# Shaping a nanobody against a STAS domain

The nanobody covers a patch formed by two helical stretches and their adjoining loops on a STAS domain-containing protein from Cerasicoccus. The surface mixes hydrophobic side chains with exposed backbone and a few charged groups. All structures and binding effects described here come from computation, and none has been measured.

Target: MSTEHFTVQDLENGRLILLQGQLHAAACGSMNDDLLAVCEETDGPVTFDLGGVSFVASSFLRTVLTVNRAKARDAGFAIINVQPEVKKVFKMAGLWDALGMSKTN

Starting nanobody: QVQLQESGGGLVQAGGSLRLSCAASGNTSSINIMGWYRQAPGKEREFVAAIIDPDLTNYADSVKGRFTISRDNAKNTVYLQMNSLKPEDTAVYYCASNEDTYWGQGTQVTVSS

This is the structural model for those sequences.
């Protein structure tokens, strides 16, 4: 599945979701339901690759927290390839360590 | 550049309240997150609370339910309302944004038992 802001790659175990662009409120409004649906239908671990993401808004952070609550304890959830300016937002929000991003970046 | 100024600290008895302010000035148009951090003597700086545009908030577990972060966009000012203060809340409190590069002097909060 591919949309303007993300592409889904099936892995042998789980899925890799490649996100791209500036994930401000409008972008999140168009993508978040589809993104959540992909995560919900995935039985295995989900990885978000943020290598193409230069900006995140609160709507995206809410989606990340929802996916983390649903996936992290059982199937697994990881975030990789975070750009420096986006890393600063996660760290300042108090989410970098809480989402395991210090281990995957 | 962005300049941040913390204020509102002081000495208070346990169970009391304080309200911290963080005023941002300069080129503030690129700020999308502001937060509060604290450092007690001999400890590492730790996250307290943050507000991410437009309205997402997050709190450290140790302060959840007692502290409230809020924002006045018209003044580019963020507040930390601290209720039910405990001696372990004693620290220098720092404000930061995504656009500043250095920690300021902070504001001292001292909670006596």

Numbering is sequential along each chain, not by an antibody scheme. Every replacement is in the nanobody, and each candidate is built on and compared with the best design so far, called the reference.

## CDR2 and its neighbours

The first candidate, p.Leu56Arg, is expected to reduce affinity sharply. In CDR2, Leu56 lies against the target's Ser58, Leu61 and Arg62, while the arginine version yields no reliable complex. Trading a hydrophobic contact for a positive charge beside the target's own arginine is a plausible cause.

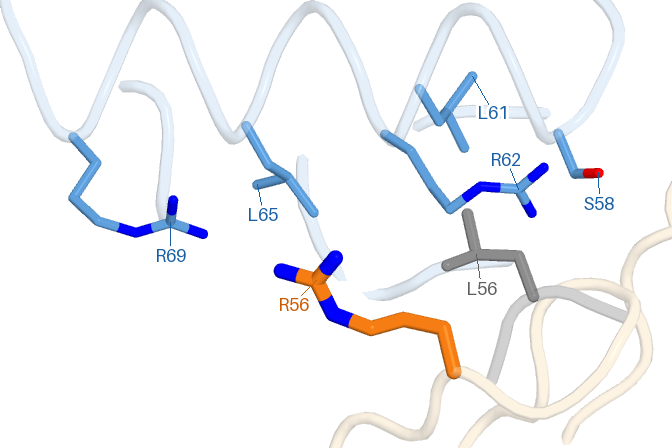
The site of p.Leu56Arg, with the old side chain in gray, the new one in orange, and target residues including Ser58, Leu61 and Arg62 in blue. Throughout, dashed lines are the polar contacts of just the one model drawn; the text counts only contacts that most of the models share.

Combining p.Ile33Val, p.Leu56Pro and p.Asn58Asp gives a far poorer predicted binder, again without a dependable pose. Valine shortens the CDR1 side chain touching target Met92 and Ala93, proline constrains CDR2, and aspartate lacks the amide that hydrogen-bonds to that alanine's backbone. Any of these could be responsible.

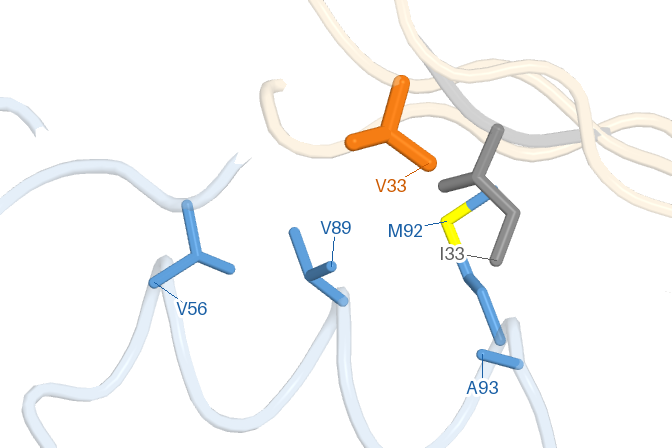
A view of p.Ile33Val with target Val56, Val89, Met92 and Ala93.

With p.Ile52Trp in CDR2 and p.Ser97Ile and p.Asn98Arg in CDR3, the candidate comes out behind in the prediction. Trp52 keeps isoleucine's contacts with target Ser58, Leu61 and Ala93 and adds Leu65 and Leu95. Position 97 stays peripheral, and position 98 swaps a backbone hydrogen bond to target Lys88 for a salt bridge with Glu85. Lost contacts at the nanobody's Ile33, Asp53 and Leu56 may offset the gains.

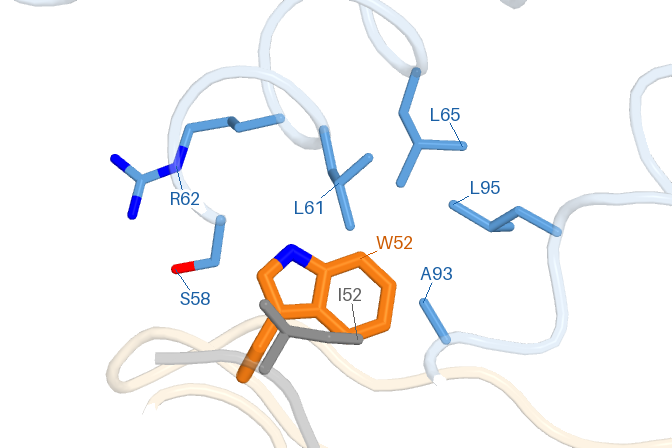
Old and new binders overlaid at p.Ile52Trp, with target Ser58, Leu61, Leu65, Ala93 and Leu95.

On its own, p.Ala96Val is expected to hurt. This CDR3 position goes from grazing target Met92 to resting against it, but framework Tyr37 moves its hydrogen bond from that methionine's backbone to Lys91's, and the nanobody's Leu56 loses target Ser58. The added bulk seems to disturb the surrounding fit.

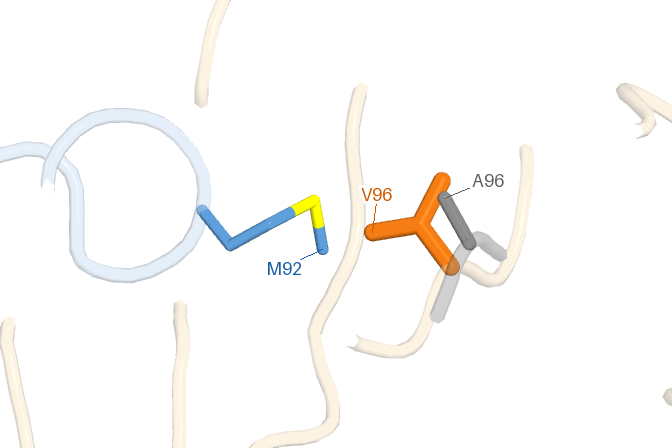
The replacement p.Ala96Val beside target Met92.

Together, p.Ile52Phe, p.Pro54Gly and p.Asp100Asn are predicted to weaken binding. Phe52 reaches the same target residues as isoleucine, Gly54 loses a faint contact with target Ser58, and CDR3 position 100 drops its backbone bond to target Lys88. The salt bridge from the nanobody's Asp55 to target Arg62 also disappears, so the cost may be spread over several polar links.

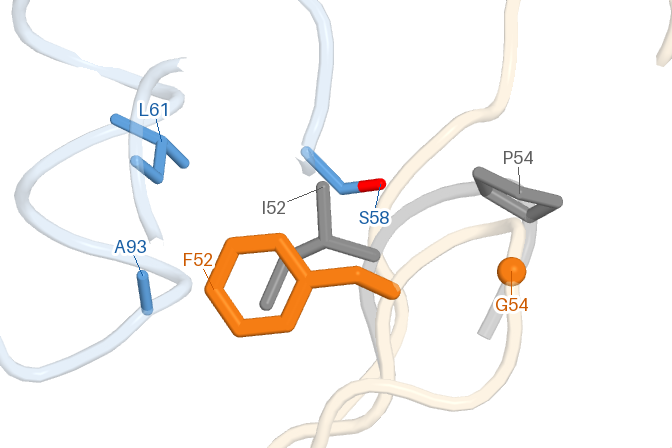
Close-up of p.Ile52Phe and p.Pro54Gly with target Ser58, Leu61 and Ala93.

The pair p.Ala50Tyr and p.Ser97Ile falls far behind in the prediction, with no trustworthy placement. Ala50 in CDR2 sits directly against target Ala93, where a tyrosine ring may not fit, though the change at 97 could contribute.

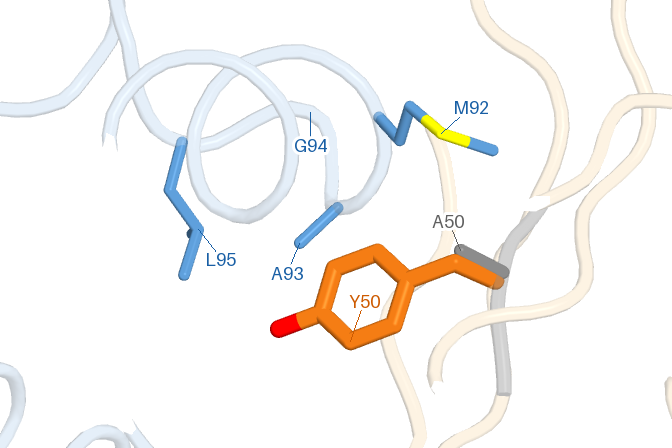
The p.Ala50Tyr variant laid onto the reference pose, near target Met92, Ala93, Gly94 and Leu95.

A lone p.Ala50Asn is also expected to reduce affinity greatly and leaves the pose unresolved. This isolates position 50, suggesting that its snug contact with target Ala93 tolerates even a modest polar side chain poorly.

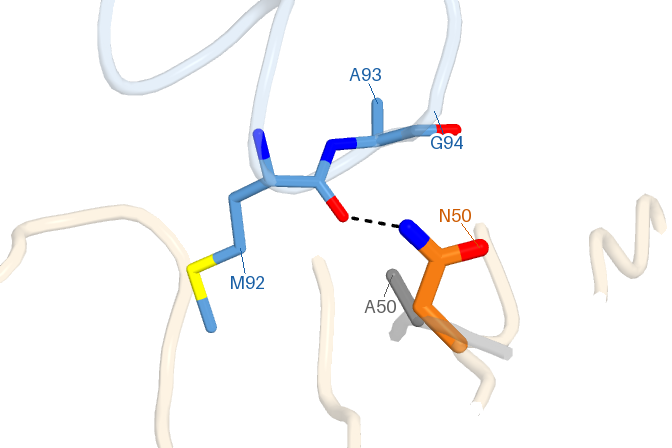
The site of p.Ala50Asn, with target Met92, Ala93 and Gly94.

## Around the three binding loops

Lengthening a CDR3 amide with p.Asn98Gln makes a poorer predicted binder. The backbone bond to target Lys88 is lost, and glutamine only brushes target Met92. It apparently gives up one interaction without finding a substantial substitute.

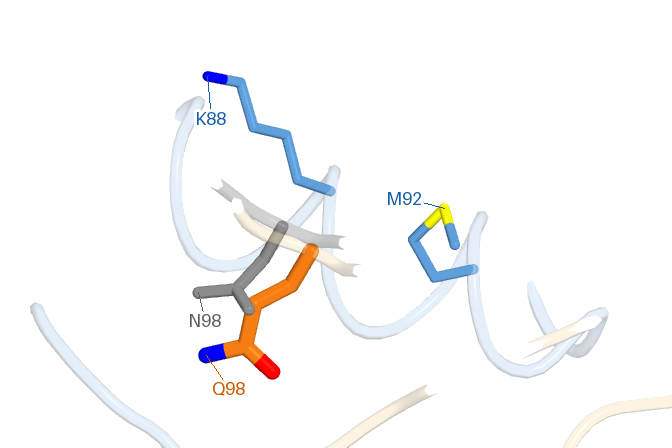
A view of p.Asn98Gln with target Lys88 and Met92.

The candidate with p.Asn32His, p.Ile33His and p.Ala96Arg is expected to bind more weakly. In CDR1, His32 keeps contact with target Phe55, while His33 takes over the hydrogen bond to the target's Val56 backbone and touches Phe55, Val89 and Met92. Arg96 stays marginal. The loss may lie in the framework, where Tyr37 gives up its bond to target Met92 and Phe47 leaves target Ala93 and Gly94.

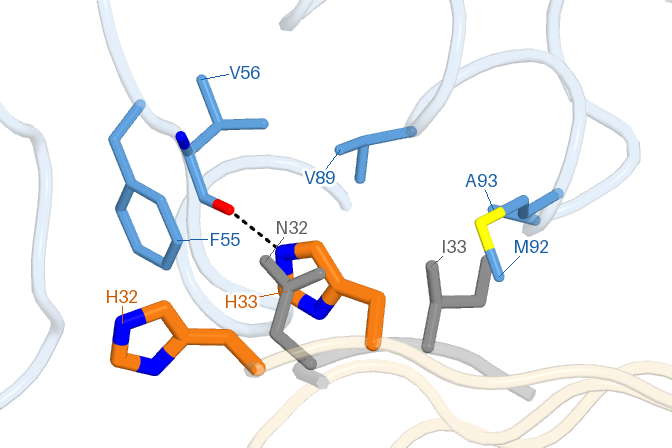
The replacements p.Ile33His and p.Asn32His with target Phe55, Val56, Val89, Met92 and Ala93.

Back in CDR2, p.Leu56Tyr is predicted to weaken binding severely, and no convincing complex emerges. Since a neutral ring fares as badly as arginine, leucine's size and shape probably matter against target Ser58, Leu61 and Arg62, beyond its lack of charge.

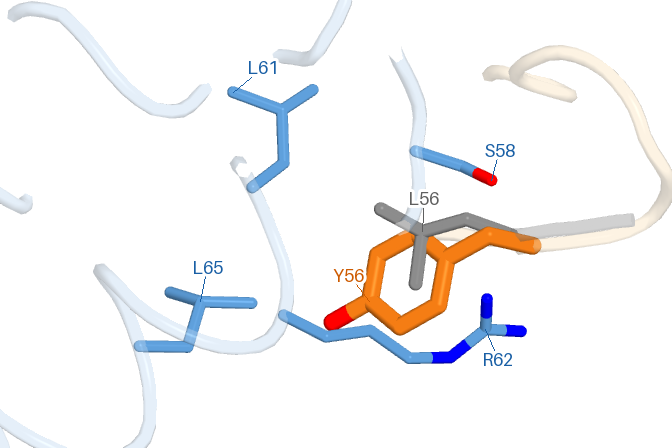
The p.Leu56Tyr variant on the reference pose, with target Ser58, Leu61, Arg62 and Leu65.

Predicted binding is essentially unchanged by p.Asp53Leu, and the reference stays. This CDR2 residue holds target Ser58 through its main chain, and leucine keeps part of that hydrogen bonding, which may explain why the side chain matters little in this pose.

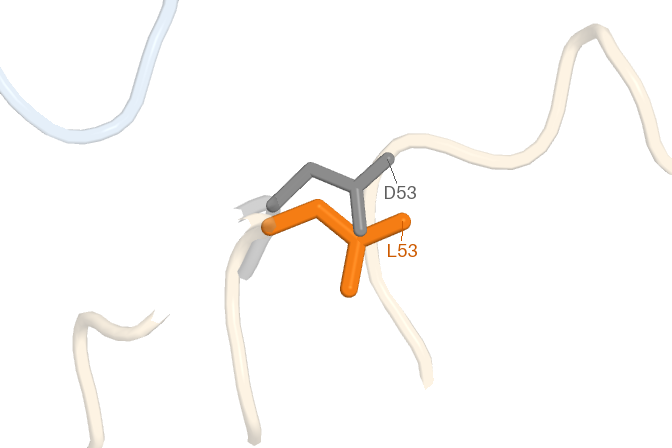
Close-up of p.Asp53Leu, with no target residue near enough to be drawn.

The combination of p.Pro54Gly, p.Asp55Tyr and p.Asn98Ile is expected to enhance affinity and becomes the reference. Ile98 exchanges the backbone bond to target Lys88 for hydrophobic contact with Val89, Met92 and Ala93. Tyr55 lies against target Arg62 in place of a salt bridge, and Gly54 has no lasting contact.

The pose also shifts. The nanobody's Asp53 now forms the salt bridge with target Arg62 and a hydrogen bond to Ser58, while its Ile33 moves from target Met92 and Ala93 to Ser58. Covering the hydrophobic patch from position 98 is an attractive explanation, but none of these replacements is tested alone.

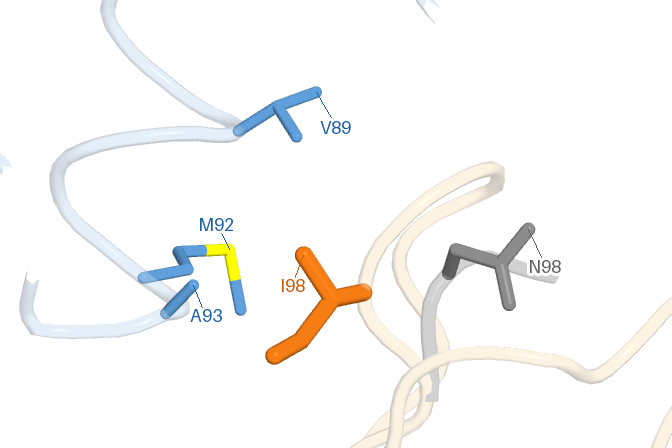
Old and new binders overlaid at p.Asn98Ile, with target Val89, Met92 and Ala93.

## The face around target Ser58 and Arg62

Adding p.Ala50Tyr, p.Asp53Trp and p.Glu99His gives a much poorer predicted binder that cannot be placed reliably. Tyrosine again risks crowding target Ala93, and tryptophan removes the carboxylate now paired with target Arg62. Glu99 in CDR3 only skims target Ser58, so its part is unclear.

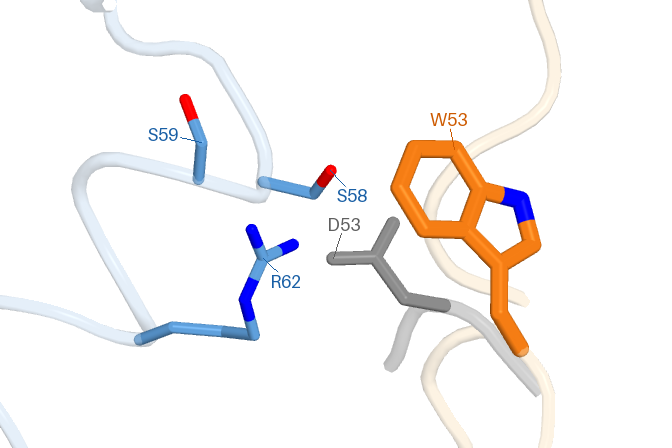
The p.Asp53Trp variant laid onto the reference pose, with target Ser58, Ser59 and Arg62.

The pairing of p.Asn32Met with p.Asp53Ser is expected to hurt badly, and its pose is uncertain. Asn32 has only slight contact with target Ser58, whereas serine at 53 cannot make the salt bridge to target Arg62. Aspartate may have become important since the shift, although the methionine cannot be excluded.

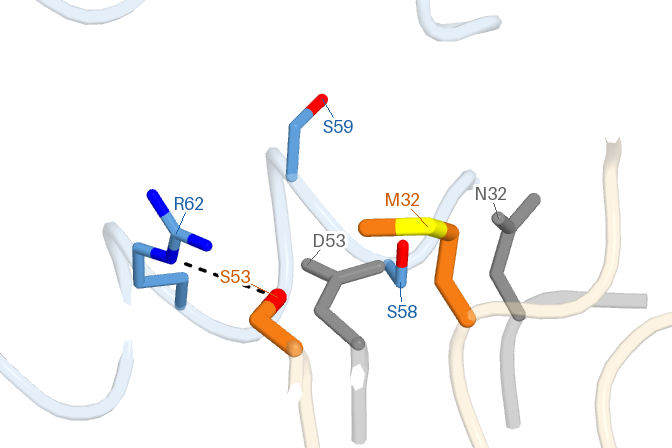
A view of p.Asp53Ser and p.Asn32Met with target Ser58, Ser59 and Arg62.

Trimming CDR2 with p.Ala50Gly and p.Ile52Val is predicted to weaken binding greatly, leaving no credible pose. Glycine removes the methyl group against target Ala93, and valine shortens the side chain touching target Ser58. Gaps or a looser loop could follow.

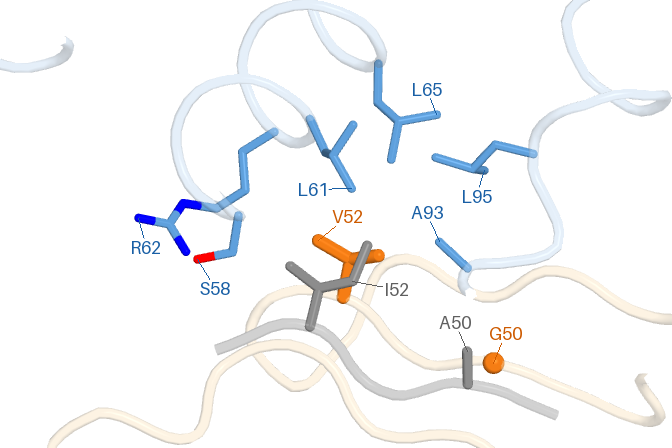
The sites of p.Ile52Val and p.Ala50Gly, with target residues including Ser58, Leu61 and Ala93.

A candidate carrying p.Ile52Met, p.Leu56Thr and p.Ala96Asp comes out far behind in the prediction, also without a settled complex. It puts a more flexible chain by target Ser58, a shorter polar one by target Arg62 and a charge near target Met92. Their effects cannot be separated.

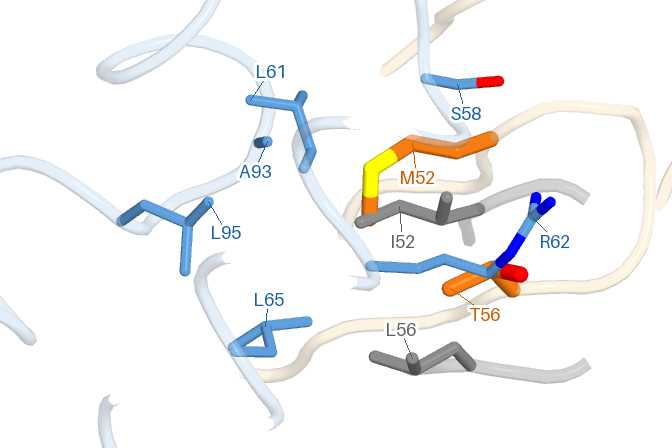
Close-up of p.Ile52Met and p.Leu56Thr with target residues including Ser58, Leu61 and Arg62.

## CDR1 and nearby CDR3 positions

The single replacement p.Ile33Leu is expected to help and is carried forward. Both isomers touch target Ser58 and Leu61, so the gain seems to come from how the branching settles the neighbours. The nanobody's Asn32 gains a backbone bond to target Ser58, Asp53 now bonds to that serine through its main chain, and Ile52 reaches target Leu95. Thr101 in CDR3 loses contact with target Lys88.

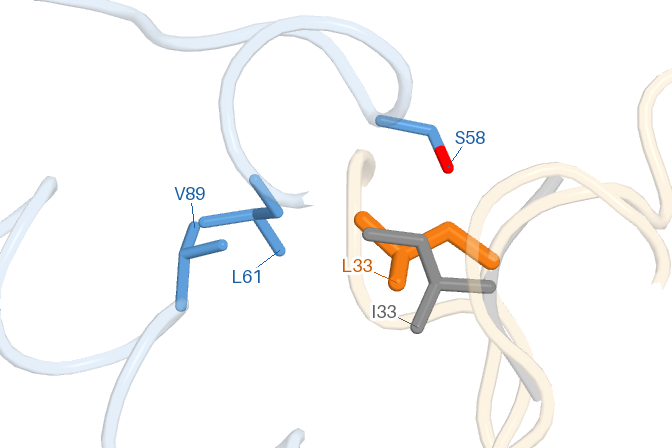
The replacement p.Ile33Leu with target Ser58, Leu61 and Val89.

Introducing p.Leu33Pro and p.Ala96Pro is expected to reduce affinity substantially. Position 33 leaves target Ser58 and Leu61 for Val89, Met92 and Ala93, while position 96 remains peripheral. The nanobody's Tyr37 loses its hold on target Met92, and its Asp53 loses the backbone bond to target Ser58. The prolines may distort the loops that support these contacts.

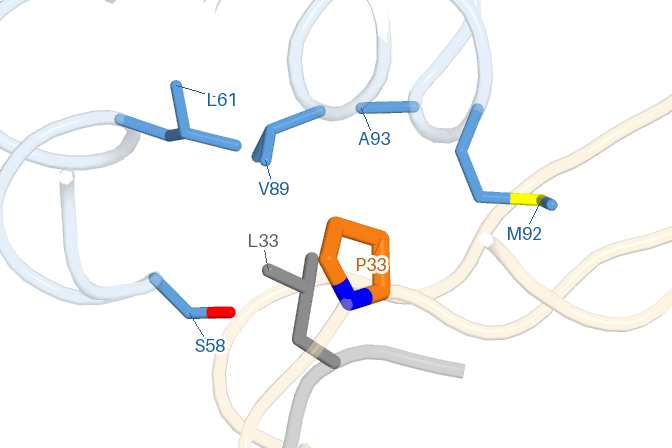
A view of p.Leu33Pro with target Ser58, Leu61, Val89, Met92 and Ala93.

With p.Asn32Asp and p.Thr101Gly, the candidate is a better predicted binder, and both are kept. Asp32 retains the backbone bond to target Ser58, Gly101 sheds a marginal contact with target Met92, and the nanobody's Ile52 gains target Leu61. These small changes do not clearly explain the improvement.

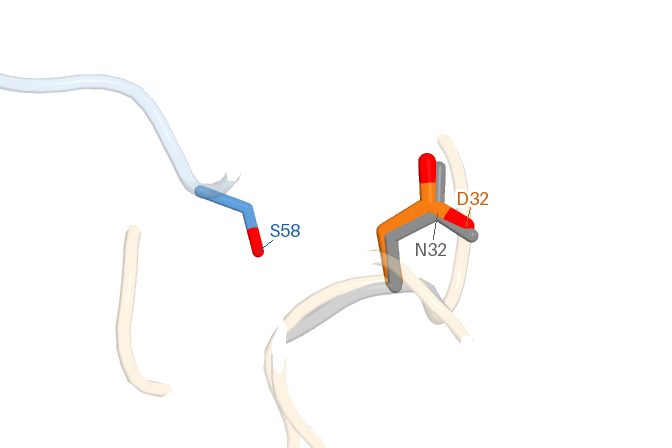
The site of p.Asn32Asp beside target Ser58.

## The interface as a whole

That last candidate is the best overall. It carries p.Asn32Asp, p.Ile33Leu, p.Pro54Gly, p.Asp55Tyr, p.Asn98Ile and p.Thr101Gly, and is predicted to bind far better than the start, with a confidently modelled interface.

Final nanobody: QVQLQESGGGLVQAGGSLRLSCAASGNTSSIDLMGWYRQAPGKEREFVAAIIDGYLTNYADSVKGRFTISRDNAKNTVYLQMNSLKPEDTAVYYCASIEDGYWGQGTQVTVSS

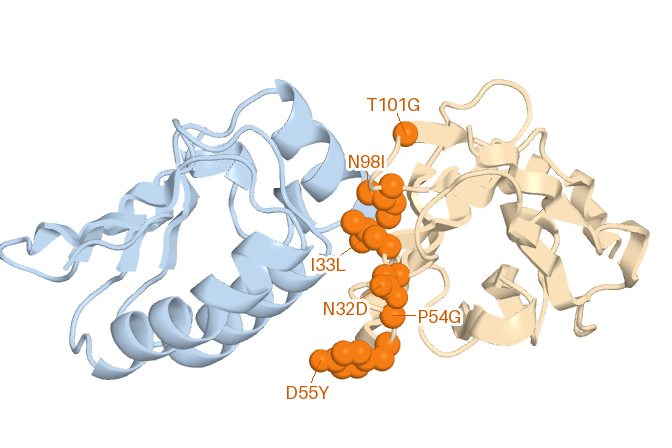
The whole final complex, with the target in pale blue, the nanobody in pale orange and side chains that differ from the start as orange spheres.

The predictions favor closely fitted hydrophobic side chains over the target's helices: Ile98 on target Val89, Met92 and Ala93, Leu33 and Ile52 on target Leu61, and a small Ala50 against target Ala93. Framework Tyr37, Phe47 and Trp103 complete the cover of target Met92 to Gly94, with the nanobody's Tyr37 and Asn58 hydrogen-bonding to the backbone there.

On the other side, the favored arrangement holds target Ser58 through the backbone of nanobody positions 32 and 53. It surrounds target Arg62 with an acidic Asp53, an aromatic Tyr55 and an aliphatic Leu56.

The clearest changes to avoid, by prediction, are asparagine at nanobody position 50, arginine or tyrosine at 56, valine at 96 and glutamine at 98. Aromatics at 50 or 52, prolines at 33 or 96, and losing Asp53 in the shifted pose also look unfavorable, though these are seen only in combinations. Extra contacts tend not to help when they displace existing ones, especially the framework's hold on target Met92.